What makes an antibody better against the LexA repressor DNA-binding domain

The target is the LexA repressor DNA-binding domain-containing protein: MNALDVTLEKITSYFRIHGIYPTVEWLVRNMALKRKTIIDRLKQLKQAGSITLANKFEIIGVASKKPWLCMPIVGVAA
The starting antibody, heavy chain then light, each chain numbered straight along from its first residue: VH: QVQLKESGPGLVAPSQSLSITCTVSGFSLTGALVNWVRQPPEKGLEWLGMIVVNGNSYYNSALKSRLSITKDNSKSQVFLKMNSLQTDDTARYYCAMRDVRSSKIYWGQGTLVTVSA VL: NIMMTQSPSSLAVSAGEKVTMSCKSSQSLLDSFLNKNFLAWYQQKPGQSPKLLIYWASTRASGVPDRFTGSGSGTDFTLTINSVQTEDLAVYYCHQTLPGSTFGGGTKLEIK

Here is the predicted structure of the unmutated complex.
């Protein structure tokens, strides 16, 4: 699984659990990567149509070939 | 202590719309996923849909065209609207809340809606 | 859509007996990323709202007596009540929560 796929999986899993998208700062901590690396990946995911970004790299949407990955878990998930 | 209470119309005529309000106390909707579930008399439970922290709603695919779930965080209220009611929509309608940070799920007592001419 | 099949539809036992009921899903409920089965069991006593008993197939919810045991993985799940009490009279529902949500048809437990 490539770096963009791993990053997208972290974003979708966070949303499935919490019902909100993760921050850049959460991704930096969780993935143990530099902020510049996370920002670059988010730009590439946006370019690929996989995510929607607002200003300051806020994640506001996800598109997936597997639409169930864009849907929150209904039951206990945490 | 967390409590959920549904308030609805009781009796509705066929072809009309249903509006039910779920009022949540003791917990902020900004940390909650809220589900709507119905139960026809002497029958099983049916999931209708949910609204999540960011305000997006998700629906049972069989009912999606007739459902709308919205909320008002400042009033601690979640709203269910269902259009084009028929007699087989007669049921007790529940709201149920999942705390996104815990293993707890809270249910309201439900409100009976009867669809009858 | 995931179909959930519960069996039996009803049963009657004496207090103190062991009860086992089955829930089967048309698709695996194991989420490989989170490594959990997103299957819950609910108890609904007459005239009451559903009460969560078990989540993640086998984890008891807070305050649930340990006579209630959930087991299984993937597509086949079991709820066991090791020594049935008279207050256990209820309908028991399994509930899949992975994509969307589906309840099983329920198993009605009666005490002789």
């Amino acid at each position: 699984m490539n770096a963009l796929d791993v990053t997208l999986e972290k974003i979708t899993s966070y949303f499935r659990i919490h019902g909100i998208y993760p921050t850049v700062e959460w991704l930096v901590r969780n993935m143990a990567l530099k902020r510049k690396t996370i920002i670059d990946r988010l730009k590439q995911l946006k370019q690929a149509g996989s995510i929607t970004l607002a200003n300051k790299f806020e994640i506001i949407g996800v598109a997936s070939k597997k639409p169930w990955l864009c849907m929150p878990i209904v039951g206990v998930a945490a | 202590q967390v409590q959920l209470k549904e308030s609805g119309p009781g009796l509705v005529a066929p072809s009309q719309s249903l509006s039910i309000t779920c009022t949540v106390s003791g917990f902020s909707l900004t940390g909650a996923l809220v589900n709507w579930v119905r139960q026809p008399p002497e029958k099983g439970l049916e999931w209708l849909g949910m609204i999540v922290v960011n305000g997006n709603s998700y629906y049972n695919s069989a009912l999606k065209s007739r459902l709308s779930i919205t909320k008002d965080n400042s009033k601690s209220q979640v709203f269910l609207k269902m259009n084009s009611l028929q007699t087989d929509d007669t049921a007790r309608y529940y709201c149920a809340m999942r705390d996104v940070r815990s293993s707890k799920i809270y249910w309201g007592q439900g409100t009976l809606v009867t669809v009858s001419a | 859509n995931i179909m959930m099949t519960q069996s039996p539809s009803s049963l009657a036992v004496s207090a103190g007996e062991k009860v086992t009921m089955s829930c089967k899903s048309s698709q695996s409920l194991l989420d490989s990323f989170l490594n959990k089965n997103f299957l819950a069991w609910y108890q609904q006593k007459p005239g009451q709202s559903p009460k969560l008993l078990i989540y993640w197939a086998s984890t008891r919810a807070s305050g649930v007596p340990d006579r209630f045991t959930g087991s299984g993985s993937g597509t086949d799940f079991t709820l066991t009540i090791n020594s049935v009490q008279t207050e256990d009279l209820a309908v028991y529902y399994c509930h899949q929560t992975l994509p969307g949500s589906t309840f099983g048809g329920g198993t009605k437990l009666e005490i002789k």
Every structure and every outcome told here is a model's prediction, not a laboratory measurement.

Q: We begin in the light chain's third binding loop (CDR-L3), with Leu98 to Trp. The leucine only grazes Arg16 and Ile73 of the target. Is this change deleterious to binding of the target?

A: Yes, deleterious, by prediction, and the starting design remains the incumbent. The model settles on no reliable placement for this mutant, so there are no new contacts to read. Perhaps the much larger tryptophan has no room in this arrangement, but that is a guess.

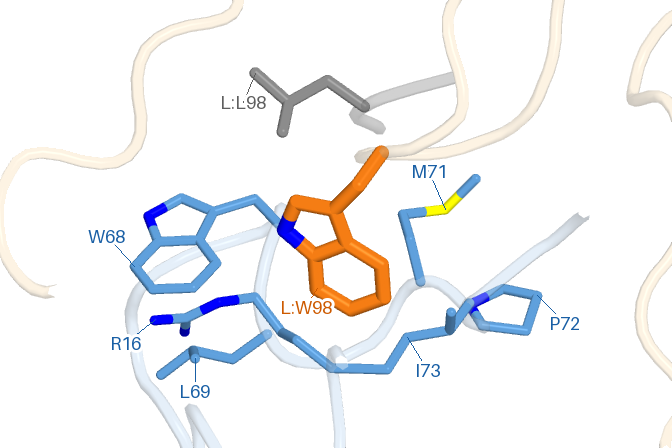
Light Leu98 to Trp, with the old side chain in gray, the new one in orange and target residues including Arg16, Trp68 and Ile73 in blue. Each close-up shows one of several predicted models, with close polar atoms joined by dashes; only those that persist from model to model count as bonds in the text.

Q: Now the light chain's first loop, CDR-L1, and Phe33 to His. The phenylalanine lies against target Glu9. With respect to the target, would you kindly let me know whether this mutant is predicted to be an improvement on the incumbent?

A: No, it is a large step backward in the prediction, and the incumbent stands. Again the model offers no dependable pose. A likely reason is that histidine, smaller and more polar, gives up much of phenylalanine's broad greasy surface.

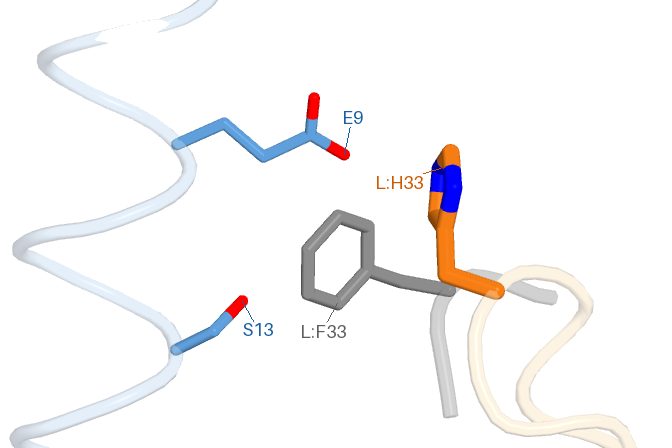
Light Phe33 to His, laid onto the earlier design's pose, with target Glu9 and Ser13.

Q: Take two changes together: heavy Val53 to Asn, in CDR-H2, and light Thr97 to Val, in CDR-L3. Val53 rests on target Ile20. Thr97 pairs its backbone with that of target Val74 and also touches Val74 and Gly75. Could you be kind and say whether the binder now attaches to the target better than before?

A: No, it is predicted to attach far less well, and neither change is kept. The pose is too uncertain to show what replaces the old contacts. Polar asparagine may suit greasy Ile20 poorly, but the pair cannot tell us which change does the harm.

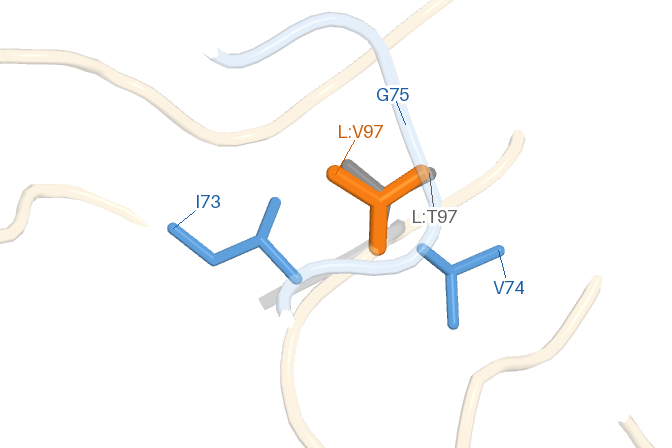
Light Thr97 to Val, laid onto the earlier design's pose, with target Ile73, Val74 and Gly75.

Q: Light Thr97 to Val returns, now with heavy Val53 to Leu and heavy Ser103 to Tyr, the last in CDR-H3. Thr97 and Val53 have the contacts just described, while Ser103 merely brushes target Val76. What's the verdict on this trio?

A: Unfavourable, with much weaker binding predicted; the incumbent holds. Leucine is as greasy as valine, so polarity at 53 cannot be the whole story. Thr97 to Val is common to both failures, which is suggestive but not proof, and with no trustworthy pose the contacts explain nothing further.

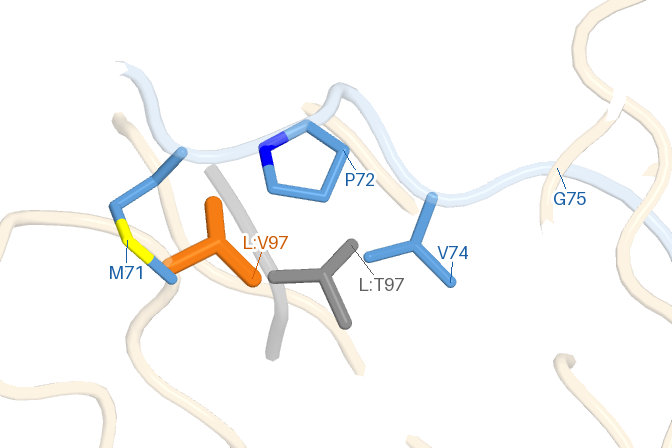
Light Thr97 to Val in the triple mutant, with target Met71, Pro72, Val74 and Gly75.

Q: Next, heavy Val52 to Tyr, in CDR-H2, with heavy Arg98 to Val, in CDR-H3. Val52 sits on target Gly19 and Pro72. The side chain of Arg98 hydrogen-bonds to the target's backbone at Ile17, Ile73, Val74 and Gly75. Tell me whether the pair leaves the binder binding the target better or worse than the incumbent.

A: Worse, and by a wide margin, in the prediction; neither change goes forward. The model finds no firm pose. Valine's side chain cannot form hydrogen bonds, so losing arginine's whole set is a plausible cause, though Tyr52 may share the blame.

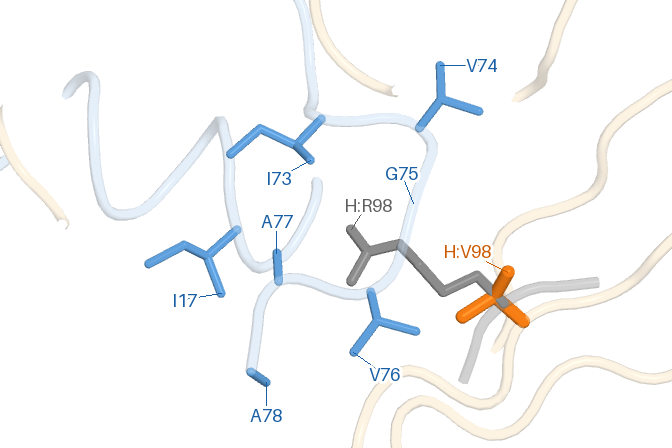
Heavy Arg98 to Val, laid onto the earlier design's pose, with target residues including Ile17, Ile73, Val74 and Gly75.

Q: Three changes now: heavy Tyr58 to Ile, light Trp56 to Leu and light Thr97 to Lys. Tyr58, in CDR-H2, covers target Met71 and Pro72. Trp56, in CDR-L2, hydrogen-bonds through its side chain to the backbone of Val76 and lies over Val76, Ala77 and Ala78. Thr97 still pairs with Val74. Is this deleterious to binding of the target?

A: Yes, strongly deleterious as predicted, and the incumbent is untouched. No reliable new contacts emerge. Two aromatic side chains go at once, which plausibly costs greasy contact, but the three changes cannot be separated.

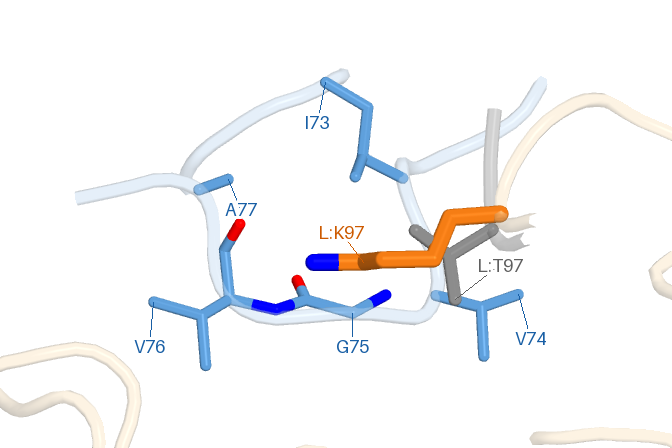
Light Thr97 to Lys, laid onto the earlier design's pose, with target residues from Ile73 to Ala77.

Q: One change alone: heavy Asn35 to Phe, in CDR-H1. The asparagine has only a glancing contact with target Val74. With respect to the target, would you kindly let me know whether this mutant is predicted to be an improvement on the incumbent?

A: Yes, a plain improvement in the prediction, and Phe35 is carried forward in a new incumbent. Oddly, Phe35 touches Val74 as lightly as Asn35 does. The visible gain is elsewhere: the side chain of heavy Ser103 now hydrogen-bonds to the backbone of target Ala77 and Ala78. The benefit may therefore be indirect, but the contacts do not settle it.

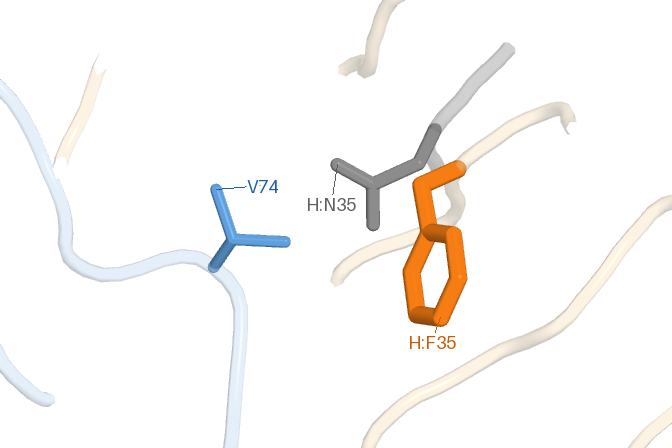
Heavy Asn35 to Phe, beside target Val74.

Q: Building on Phe35, we try heavy Arg98 to Lys with light Phe38 to Met. Arg98 holds its several hydrogen bonds to the target's backbone, and Phe38, in CDR-L1, leans on target Ile73. Could you be kind and say whether the binder attaches to the target better than before?

A: No, far less well by prediction, so the incumbent stays. The pose is lost to us. Lysine keeps the positive charge but can make fewer hydrogen bonds than arginine, which may be why charge alone does not suffice; Met38 could also contribute.

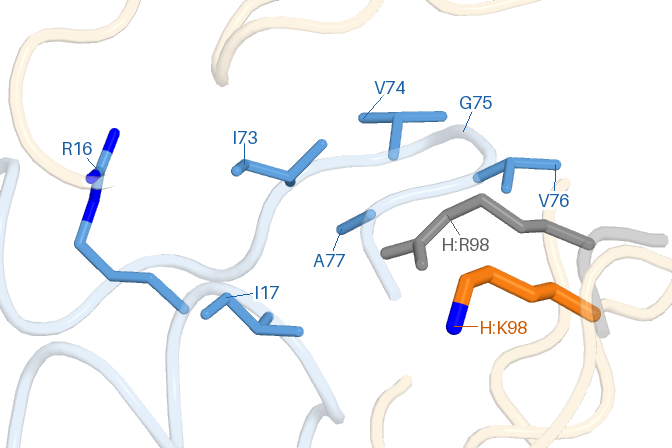
Heavy Arg98 to Lys, with target residues including Ile17, Ile73, Val74 and Gly75.

Q: Consider heavy Met50 to Trp, heavy Tyr58 to Arg and light Leu98 to Arg. Met50 rests on target Pro72 and Val74, Tyr58 on Met71 and Pro72, and Leu98 just meets Arg16 and Val74. What's the verdict?

A: Unfavourable, with far weaker binding predicted, and none of the three is kept. No dependable pose remains to inspect. One inference is that a charged, non-aromatic residue at 58 suits greasy Met71 and Pro72 poorly, but the other two changes may matter as much.

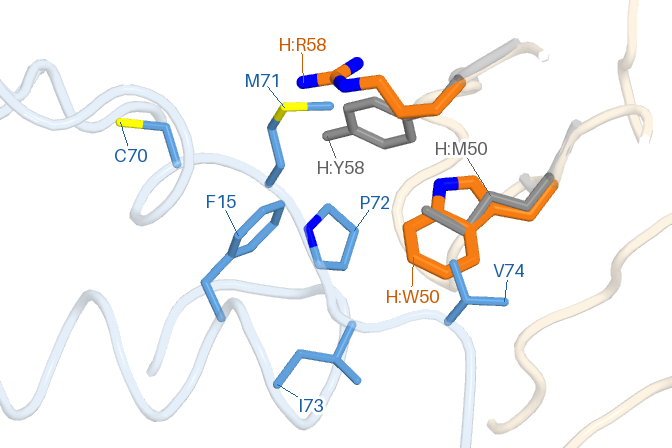
Heavy Met50 to Trp and Tyr58 to Arg, laid onto the earlier design's pose, with target residues including Met71, Pro72 and Val74.

Q: Now heavy Ser103 to Phe, in CDR-H3, with light Pro99 to Lys, in CDR-L3. Ser103 touches target Val76 and hydrogen-bonds to the backbone of Ala77 and Ala78. Pro99 lies against Met71. Tell me whether this leaves the binder binding the target better or worse than the incumbent.

A: Better, and by a large margin, in the prediction; both changes enter the new incumbent. Phe103 spreads over Ile17, His18, Val76, Ala77 and Ala78, Lys99 lies on Trp68, and the whole binder shifts, bringing heavy Leu33 onto Gly19 and Pro72. A large greasy ring among mostly greasy neighbours probably helps, though the two changes are never tested apart.

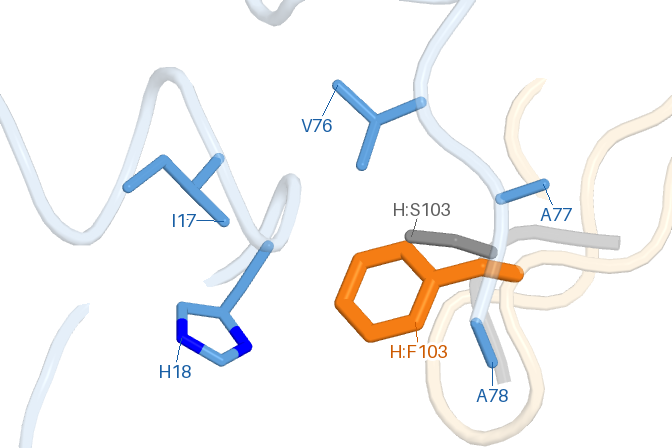
Heavy Ser103 to Phe, with the old binder laid onto the new pose, beside target Ile17, His18, Val76, Ala77 and Ala78.

Q: In this shifted pose, three light-chain changes come together: Asp31 to Tyr, Phe38 to Asn and Leu98 to Trp. Asp31 has no lasting contact with the target, Phe38 lies on Arg16 and Ile73, and Leu98 hydrogen-bonds to Arg16 through its backbone. Is this deleterious to binding of the target?

A: No, it is advantageous by prediction, a plain gain, and all three are carried forward. Tyr31 hydrogen-bonds to Glu9 and also meets Ser13 and Leu69, Asn38 hydrogen-bonds to Arg16, and Trp98 covers Trp68 and Leu69. The added aromatic surface is a reasonable explanation, but credit belongs to the trio. Trp98, part of a losing mutant in the original pose, now has a place to sit.

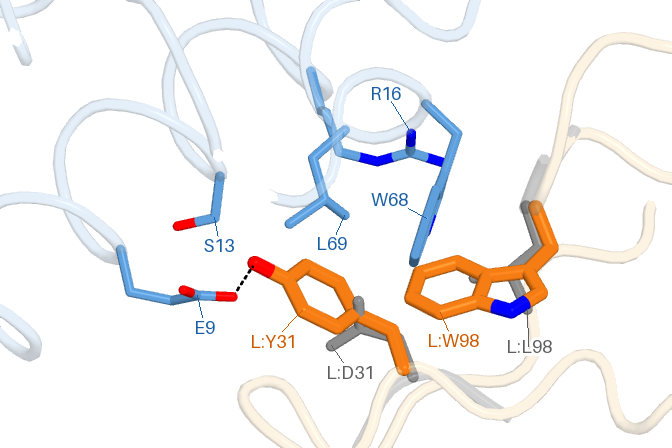
Light Asp31 to Tyr and Leu98 to Trp, with target Glu9, Ser13, Arg16, Trp68 and Leu69.

Q: Two changes in CDR-H1: heavy Leu33 to Pro and heavy Phe35 to Val. Leu33 touches target Gly19, Pro72 and Val74, and Phe35 lies on Val74. With respect to the target, would you kindly let me know whether this mutant is predicted to be an improvement on the incumbent?

A: No, a large step backward in the prediction, and the incumbent remains. Pro33 makes no lasting contact, while Val35 keeps Val74. The pose shifts, and heavy Tyr58 and Arg98 lose hydrogen bonds to the target's backbone. Losing leucine's greasy contacts may start the trouble, though Val35 is not cleared.

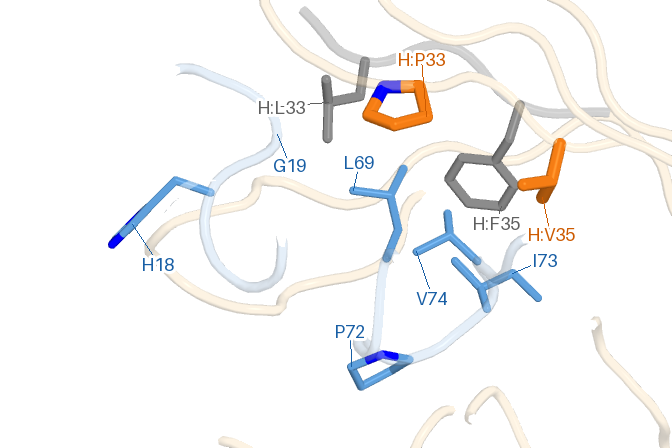
Heavy Leu33 to Pro and Phe35 to Val, with target residues including Gly19, Pro72 and Val74.

Q: Back to the light chain, with Phe33 to Val and Thr97 to Asn. Phe33 now spans target Met1, Glu9 and Lys10. Thr97 hydrogen-bonds to Arg16 through its backbone and touches Ile73. Could you be kind and say whether the binder attaches to the target better than before?

A: No, it is predicted to attach less well, and neither change is kept. Asn97 holds the old contacts and even adds a side-chain hydrogen bond to the backbone of Val74. Val33, however, reaches only Glu9, and light Tyr31 leaves Glu9 for Arg16. The smaller side chain at 33 is the likelier weakness, as an inference.

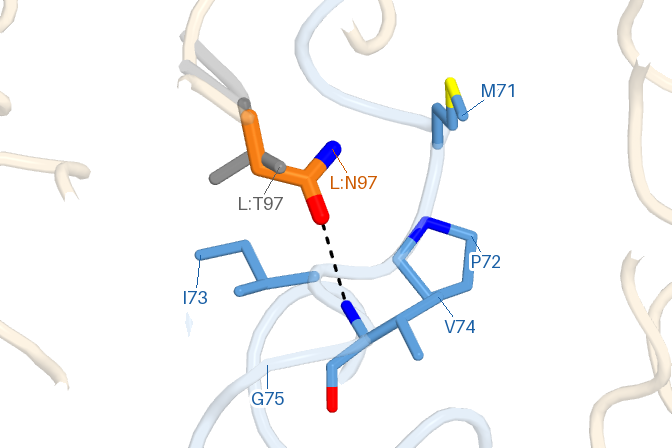
Light Thr97 to Asn, with target residues including Ile73 and Val74.

Q: Three more: heavy Phe35 to Asn, light Asn38 to Phe and light Lys99 to Tyr. The first two restore the starting residues. Phe35 lies on target Val74, Asn38 hydrogen-bonds to Arg16, and Lys99 rests on Trp68. What's the verdict?

A: Unfavourable, with much weaker binding predicted; the incumbent stands. Yet the new side chains are not idle: Asn35 touches Pro72 and Ile73, Phe38 meets Arg16 and Ile17, and Tyr99 meets Pro67 and Trp68. The pose shifts and several heavy-chain contacts with Met71, Pro72 and Val74 disappear, but the contacts do not say which change is responsible.

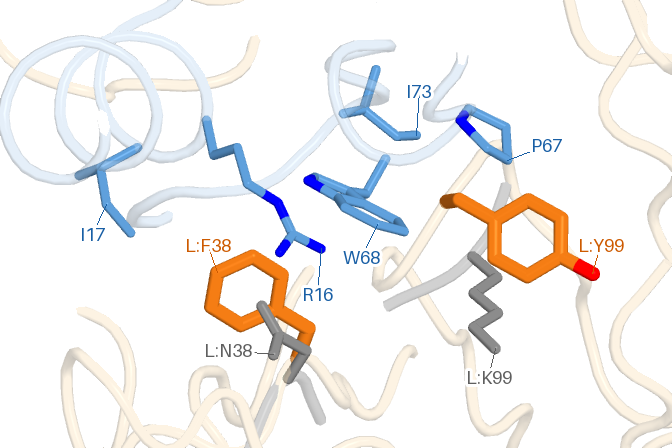
Light Asn38 to Phe and Lys99 to Tyr, with target Arg16, Ile17, Pro67, Trp68 and Ile73.

Q: Finally for this series, heavy Tyr58 to Asp, heavy Ile105 to Met and light Gly100 to Lys. Tyr58 hydrogen-bonds through its side chain to the backbone of target Cys70 and covers Cys70, Met71 and Pro72. Ile105 and Gly100 have only slight contacts, with Val74 and Gly75 and with Met71 respectively. Tell me whether this leaves the binder binding the target better or worse than the incumbent.

A: Worse, by a wide margin, in the prediction, and nothing is carried forward. Asp58 keeps only Met71, Met105 still grazes Val74, and Lys100 finds no lasting contact. A small charged side chain probably cannot replace tyrosine's broad ring here, though the other two changes ride along.

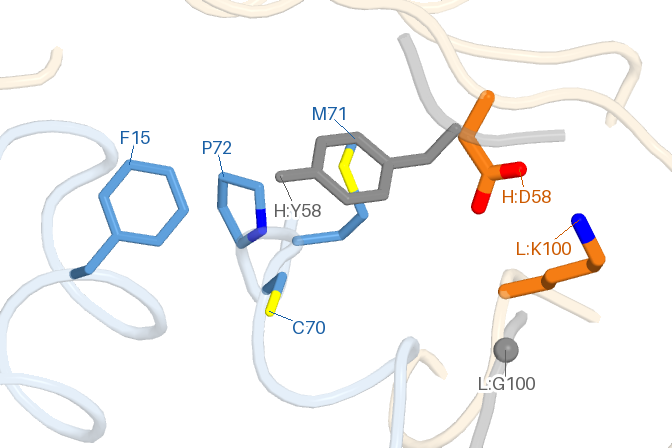
Heavy Tyr58 to Asp and light Gly100 to Lys, with target Phe15, Cys70, Met71 and Pro72.

The overall best is therefore the incumbent with heavy Phe35 and Phe103 and light Tyr31, Asn38, Trp98 and Lys99, predicted to bind far better than the start: VH: QVQLKESGPGLVAPSQSLSITCTVSGFSLTGALVFWVRQPPEKGLEWLGMIVVNGNSYYNSALKSRLSITKDNSKSQVFLKMNSLQTDDTARYYCAMRDVRSFKIYWGQGTLVTVSA VL: NIMMTQSPSSLAVSAGEKVTMSCKSSQSLLYSFLNKNNLAWYQQKPGQSPKLLIYWASTRASGVPDRFTGSGSGTDFTLTINSVQTEDLAVYYCHQTWKGSTFGGGTKLEIK

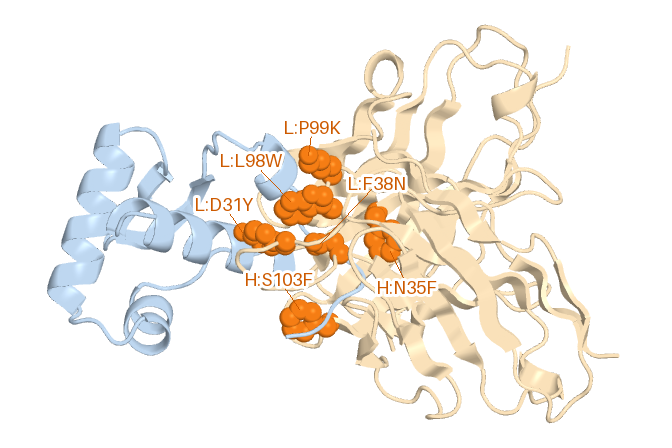
The whole final complex, target in pale blue and binder in pale orange, with the side chains that differ from the start as orange spheres.

So what does this target want from a binder, as far as the predictions go? They favor greasy and aromatic side chains over its exposed greasy patches. Heavy Phe103 serves Ile17 and the stretch from Val76 to Ala78; heavy Leu33 and Tyr58 serve the region around Met71 and Pro72; light Trp98 covers Trp68 and Leu69. Heavy Phe35 is the one gain shown by a change made alone, even if its contacts explain little.

They also favor polar groups where the target offers partners. Heavy Arg98 reaches the target's backbone, and neither valine nor lysine replaces it in the mutants tried. Light Tyr31 and Asn38 answer Glu9 and Arg16, and light Lys99 rests on Trp68, though these arrive in winning groups and cannot be credited singly.

As for what to avoid, the predictions speak against shrinking light Phe33, where histidine alone fails and valine fails in company. Replacing heavy Tyr58 with isoleucine, arginine or aspartate, or light Thr97 with valine, lysine or asparagine, always accompanies a loss, but never as a lone change, so caution there is advice rather than proof. And light Trp98 teaches the broadest lesson: a side chain that fails in one pose may serve well in another.